# Fitting a minibinder to a helical face of RecX

The site on regulatory protein RecX from Eubacteriales poses a problem of mixed chemistry. Methionines and aromatic rings offer surface to bury, but they lie among charged and polar groups that are costly to strip of water. A binder has to cover the first kind while accommodating the second.

Target sequence: MADKDERYQFTDEEGKRAAKKAMEWVAYKDRTKKELEEKLYRAGFSEKASTQAMDYVMSFGYINDRRYVENYLMFQIGKRSKKEIYFKLQQKGVSQELIEEIVLEQGGIDEQDAIESLTLKRLKGRALSELDRKERDKIFAYLGRKGYEISQIKKVFSKLDI

Starting design, an 84-residue minibinder: MPLTPQERLREILAELVDHLLPRARRRGSRESIRFLEYQARAFQRNPDAIAPAFANIKNNLPPDFFDDKAQELMDEFREVILEP

Predicted complex (target, then binder):
Amino acid sequence: MADKDERYQFTDEEGKRAAKKAMEWVAYKDRTKKELEEKLYRAGFSEKASTQAMDYVMSFGYINDRRYVENYLMFQIGKRSKKEIYFKLQQKGVSQELIEEIVLEQGGIDEQDAIESLTLKRLKGRALSELDRKERDKIFAYLGRKGYEISQIKKVFSKLDI
Amino acid sequence: MPLTPQERLREILAELVDHLLPRARRRGSRESIRFLEYQARAFQRNPDAIAPAFANIKNNLPPDFFDDKAQELMDEFREVILEP
């Protein structure tokens, strides 16, 4: 009566190609839903083929924004400011509400260790007290450009000035 | 009982982590150990994490972790995930 394979693939061979490409892309790099949708669009797939590819990849759970954020936070908190983390995730199409939910689940973001690590790296073995005002201001400005709050930078500098 | 494609992928990935984890331990890399253990917990409990864990392992460990055995496992993973 019905051949089990023909209904899926062959009213839309483009959908099959899109799904194969989408699987290649998620195996290459974890992505948010928005990122994969944009990549399918830029590759020239029709909206119908892209929807089929998204449904296919998502049926395996290989696109999941919550998991993406959990991984991102686990390995970026010590390397990036809170502002930079939020900005990057929102650019990738993750809602602020989801980011806040997961940050709360993980106990918040403490930036002191990241600021200290970056400061010590730029000190290159010198004590902070050995730098003149201009050198200290350059480090401070660098941290500000990375998105760290002035009050948090000052706390670290006070700690290290001992 | 035959393995589904996802079960096959999980087994390949588990073998890859089992191969890489001792290498991370011998190098004393606490960050690599924590990373591999996190990815393993994710994909062993949830098949949804299989492809993303593979991608994260491939892209976030130093390239010299991937000896010939690791590369063979990664090639096998890619073959299984791309062909029904």

The binder's helix 2 lies along target N71, M74 and F75. Its helix 3 crosses the target loops carrying K29, D30, G61 and Y62, and helix 4 meets target M23, E24 and A27. Every structure and effect described here comes from computational prediction, not measurement. Edits always refer to binder residues.

## Step 1: I81->F

Introducing I81->F is predicted to raise binding to the target. From helix 4, the isoleucine reaches only target A27, whereas the phenylalanine also lies against target M23 and Y62. The ring probably fills this hydrophobic patch more completely. Binder L82 gives up its contact with M23, while binder K58 gains a hydrogen bond to the backbone of target Y28. This design becomes the running best.

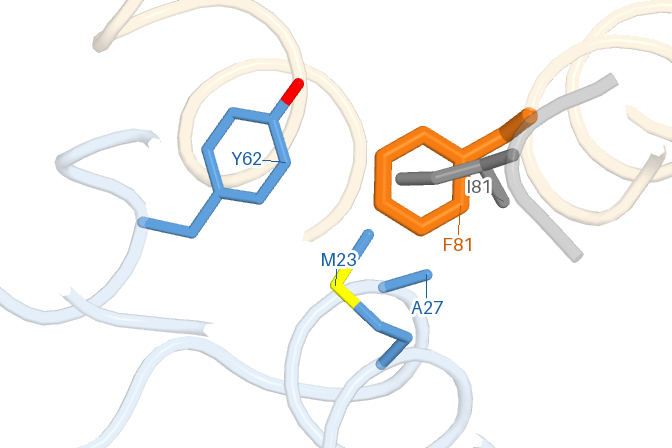
I81->F beside target M23, A27 and Y62, with the old side chain gray, the new one orange and target residues blue. Here and below, any dashes link polar atoms that lie close in one sampled model; the text counts only contacts that most of the models share.

## Step 2: Y38->H

The Y38->H variant performs worse than the running best in the prediction. The helix 2 tyrosine rests on target M74 and F75, but with histidine there is no reliable pose to inspect. A smaller, more polar ring presumably covers these greasy side chains less well. Tyrosine stays.

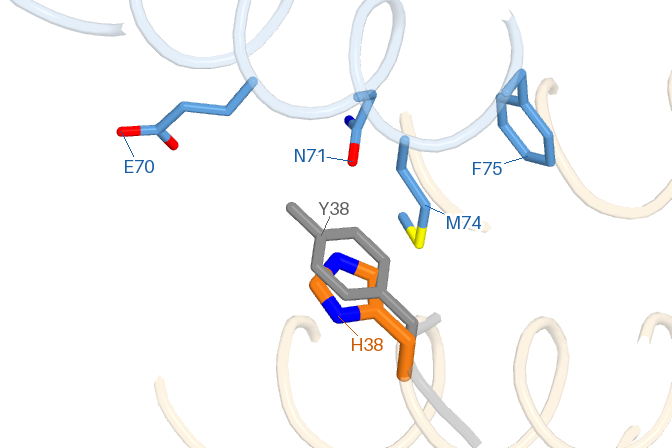
Y38->H near target E70, N71, M74 and F75.

## Step 3: Y38->W

With Y38->W, predicted binding is on par with the running best. Tryptophan keeps the contact with target M74 but not F75, and binder N56 loses a hydrogen bond to target N71. Another large aromatic ring seems acceptable here, but it brings no advantage and is not adopted.

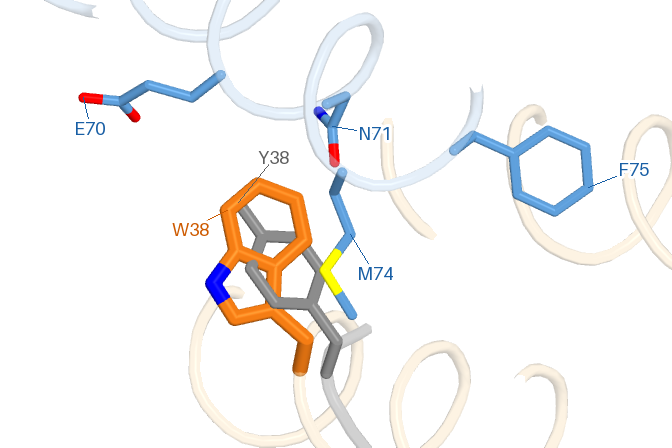
Y38->W with target E70, N71, M74 and F75.

## Step 4: Y38->R

If Y38->R is made, the binder is expected to bind much worse. The ring on target M74 and F75 gives way to a flexible, charged chain, and the complex can no longer be modelled with confidence. Taken together, these substitutions suggest that position 38 needs a broad, largely nonpolar face, so tyrosine remains.

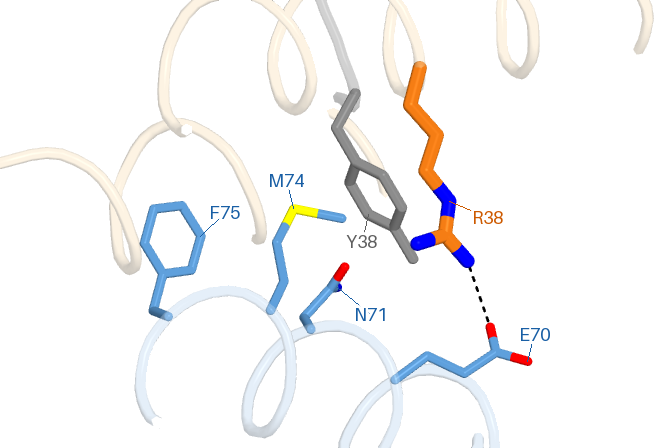
Y38->R alongside target E70, N71, M74 and F75.

## Step 5: F35->V + A51->L + A55->F

The computed verdict on F35->V + A51->L + A55->F is a large impairment. In the running best, binder F35 leans on target F75, and the helix 3 alanines A51 and A55 sit against target Y62 and K29 respectively. The variant has no dependable pose. Lost aromatic packing or crowding under helix 3 could each be responsible, and all three edits are dropped.

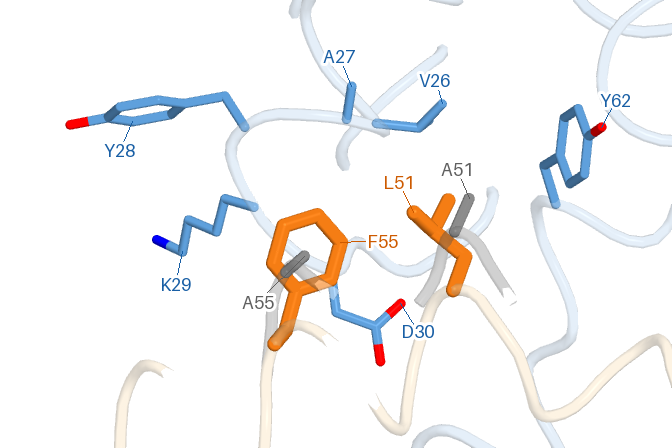
A55->F and A51->L amid target V26, A27, Y28, K29, D30 and Y62.

## Step 6: A55->N

Should A55->N be made, predicted recognition of the target deteriorates sharply. The alanine's methyl group tucks against target K29, while asparagine leaves the binder's placement uncertain. I infer that there is little room where helix 3 passes this loop, although asparagine's weaker helix propensity may also count. Alanine is retained.

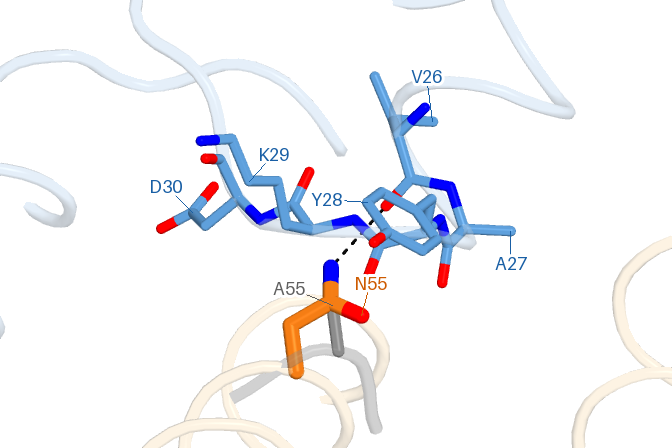
A55->N beside target V26, A27, Y28, K29 and D30.

## Step 7: N59->Q

Introducing N59->Q lowers predicted binding. Binder N59, on helix 3, hydrogen-bonds to the backbone of target Y28, and the glutamine variant gives no trustworthy pose. The amide is the same but sits one methylene farther out, which may be too far for a partner as fixed as the main chain. The edit is set aside.

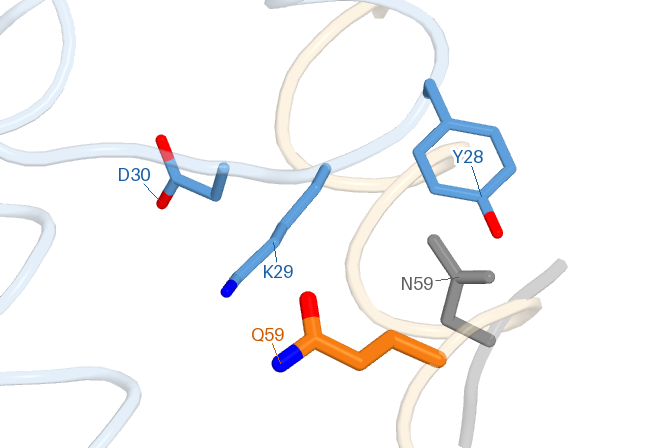
N59->Q near target Y28, K29 and D30.

## Step 8: P47->I + A55->E + N56->S

The P47->I + A55->E + N56->S variant is predicted to perform far worse than the running best. Beforehand, binder P47 only grazes target Y62, A55 touches target K29, and N56 hydrogen-bonds to target N71. Afterwards, no arrangement is convincing. A glutamate near lysine might look attractive, but it adds bulk at 55, while serine shortens the reach at 56. These effects cannot be separated, and none of the edits is kept.

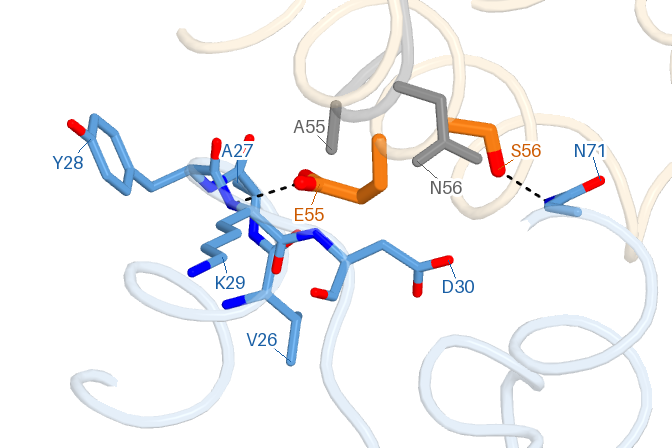
A55->E and N56->S with target V26, A27, Y28, K29, D30 and N71.

## Step 9: A51->V + A55->I + F81->Y

With A51->V + A55->I + F81->Y, the modelled binding is looser than that of the running best. Binder V51 still meets target Y62, while I55 trades target K29 for V26, D30 and Y62. Binder Y81 keeps the phenylalanine's packing and adds hydrogen bonds involving target K4 and the backbone of M23.

However, the whole binder shifts. On helix 2, E31 loses its salt bridge to target K79, Y38 leaves target M74, and Q39 loses its hydrogen bond to target N71. The new contacts apparently fail to repay those losses, and the running best stands.

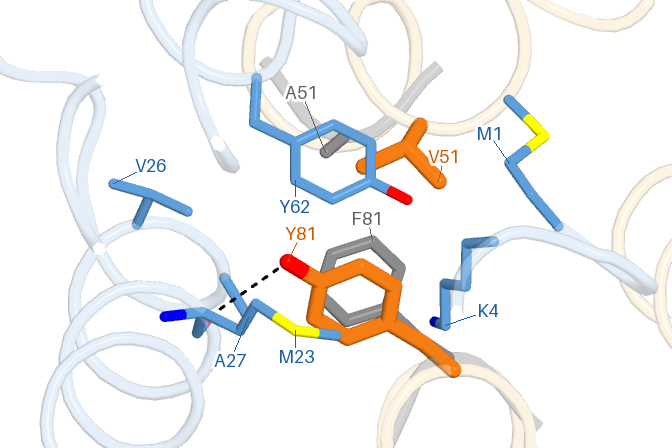
F81->Y and A51->V among target M1, K4, M23, V26, A27 and Y62.

## Step 10: D48->A

If D48->A is made, the binder is predicted to bind much better. Both residues sit against target G61, near the start of binder helix 3. The alanine's backbone hydrogen-bonds to target R67 and binder P52 touches target D30, both as seen in the starting design. With so little new in the contacts, the likely benefit is that a carboxylate no longer has to shed water against a glycine. This becomes the running best.

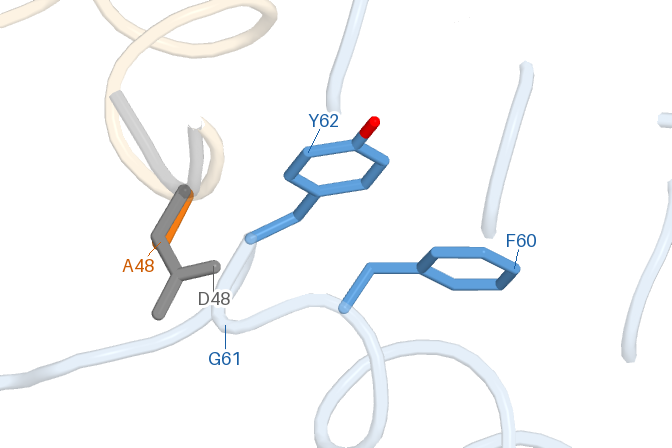
D48->A beside target F60, G61 and Y62.

## Step 11: L61->M

L61->M comes out as a severe impairment in the prediction. Neither side chain at this binder loop position makes lasting contact with the target, so the contacts do not explain the result. Leucine stays in the running best.

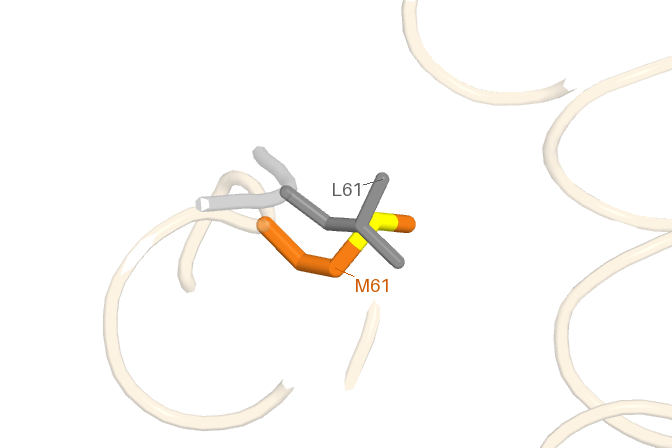
L61->M, with no target residue close enough to be drawn.

## Step 12: E83->D

Should E83->D be made, recognition is expected to remain about the same. The residue lies in the binder's C-terminal tail and has no persistent target partner in either form. Shortening it while preserving its charge appears immaterial, and the edit is not carried forward.

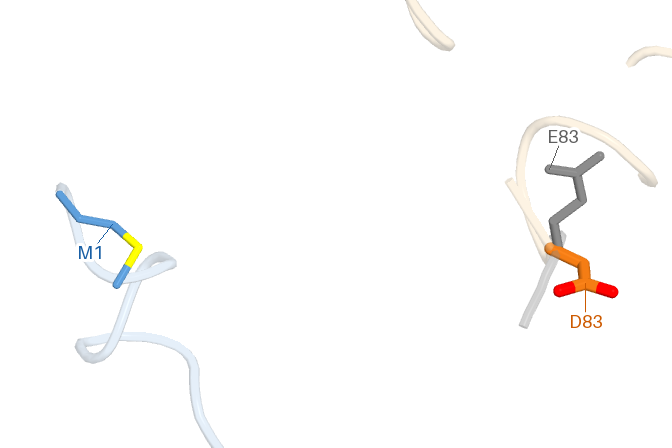
E83->D near target M1.

## Step 13: Q6->E + F54->Y + N60->D

Introducing Q6->E + F54->Y + N60->D leaves predicted binding essentially intact. On helix 1, position 6 loses its glancing contact with target F60 and Y62. On helix 3, Y54 settles against target A27, which F54 only brushes, and position 60 engages the target in neither form. Binder Y38 also picks up target N71. These modest changes either matter little or cancel, and the running best is unchanged.

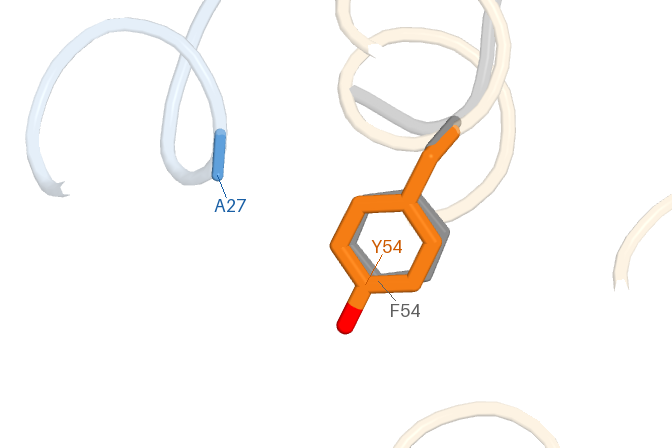
F54->Y next to target A27.

## Step 14: F81->T

The F81->T variant performs far worse than the running best in the calculation. Phenylalanine spans target M23, A27 and Y62, whereas threonine yields no credible pose. A short, polar side chain probably leaves that patch uncovered, which fits the earlier gain from replacing isoleucine with a ring. F81 stays.

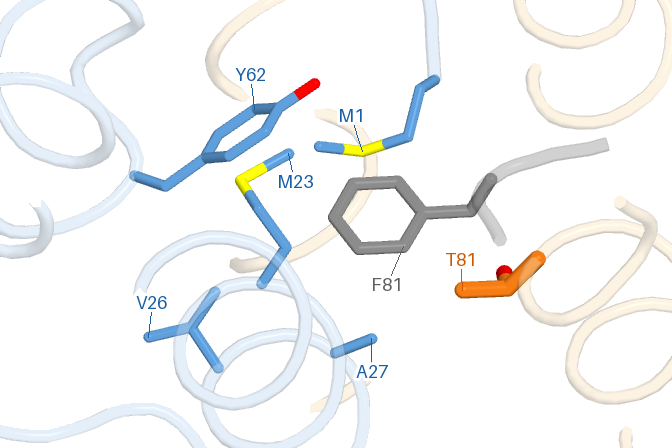
F81->T facing target M1, M23, V26, A27 and Y62.

## Step 15: R27->A + Q39->L + L61->M

With R27->A + Q39->L + L61->M, predicted binding is tighter than that of the running best. Binder positions 27 and 61 stay clear of the interface before and after. On helix 2, position 39 exchanges a hydrogen bond to target N71 for leucine packing on target F75. Binder Y38 now hydrogen-bonds to N71, and binder N56 to target D30, which binder P52 no longer touches.

Covering F75 while still satisfying N71 is a plausible explanation, but no variant isolates Q39->L. L61->M, so damaging alone, is evidently tolerated in this company. All three edits enter the running best.

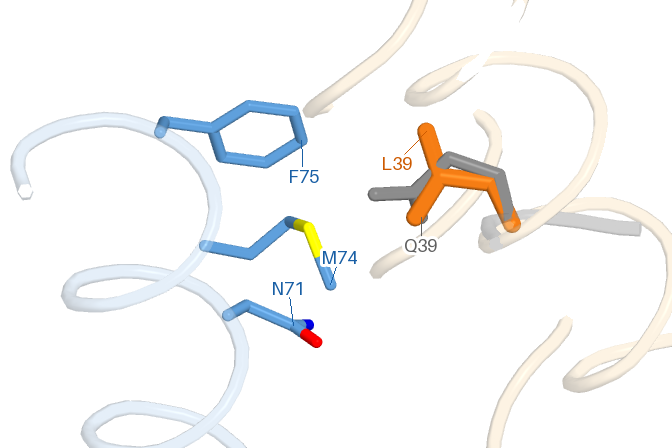
Q39->L with target N71, M74 and F75.

## Step 16: A51->F

If A51->F is made, the binder is expected to bind far worse. Alanine touches only target Y62, while the ring also reaches target V26 and A27, and the binder moves. Binder N59 gains contact with target K29, and the F81 backbone bonds to target K4. But binder A48 loses both target G61 and R67, and Y38 loses its hydrogen bond to target N71. The ring seems to act as a wedge, so alanine is kept.

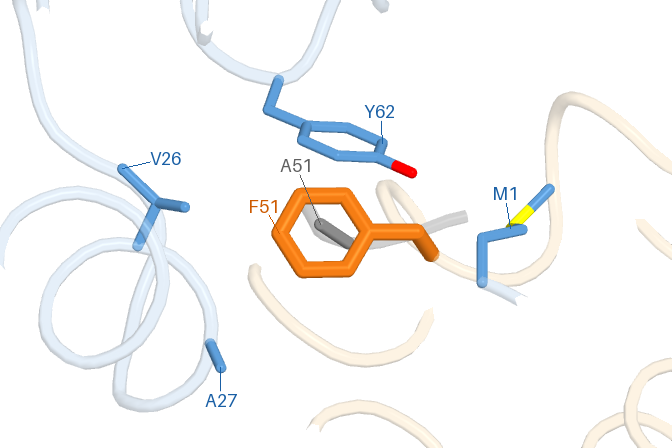
A51->F among target M1, V26, A27 and Y62.

## The resulting design

The best design overall comes from step 15 and carries R27->A + Q39->L + D48->A + L61->M + I81->F. Its predicted binding is far better than the start's, and its interface is modelled with confidence.

Final sequence: MPLTPQERLREILAELVDHLLPRARRAGSRESIRFLEYLARAFQRNPAAIAPAFANIKNNMPPDFFDDKAQELMDEFREVFLEP

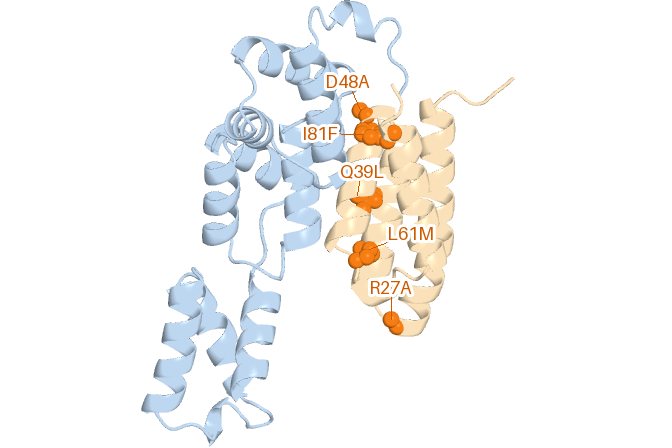
The final complex, with the target pale blue, the binder pale orange and side chains that differ from the start as orange spheres.

## What this target wants

The predictions favor hydrophobic cover on two patches. Target M23, A27 and Y62 suit phenylalanine at binder position 81, with L82 alongside. Target M74 and F75 suit a large aromatic at 38, either tyrosine or tryptophan. Binder F35 and L39 complete that cover, though neither is tested alone.

Between the patches, the models prefer small side chains on helix 3, with alanine at 48, 51 and 55. Every variant that enlarges 51 or 55 fares worse, although only A51->F and A55->N isolate the effect.

Polar contacts appear to depend on reach, with asparagine favored over glutamine at binder 59 for the backbone of target Y28. The best model also pairs binder K58 with that backbone, Y38 with target N71, N56 with target D30, and E31 with target K79.

The predictions argue against aspartate at 48, histidine or arginine at 38, threonine at 81, and added bulk that wins local contacts by displacing the rest of the binder.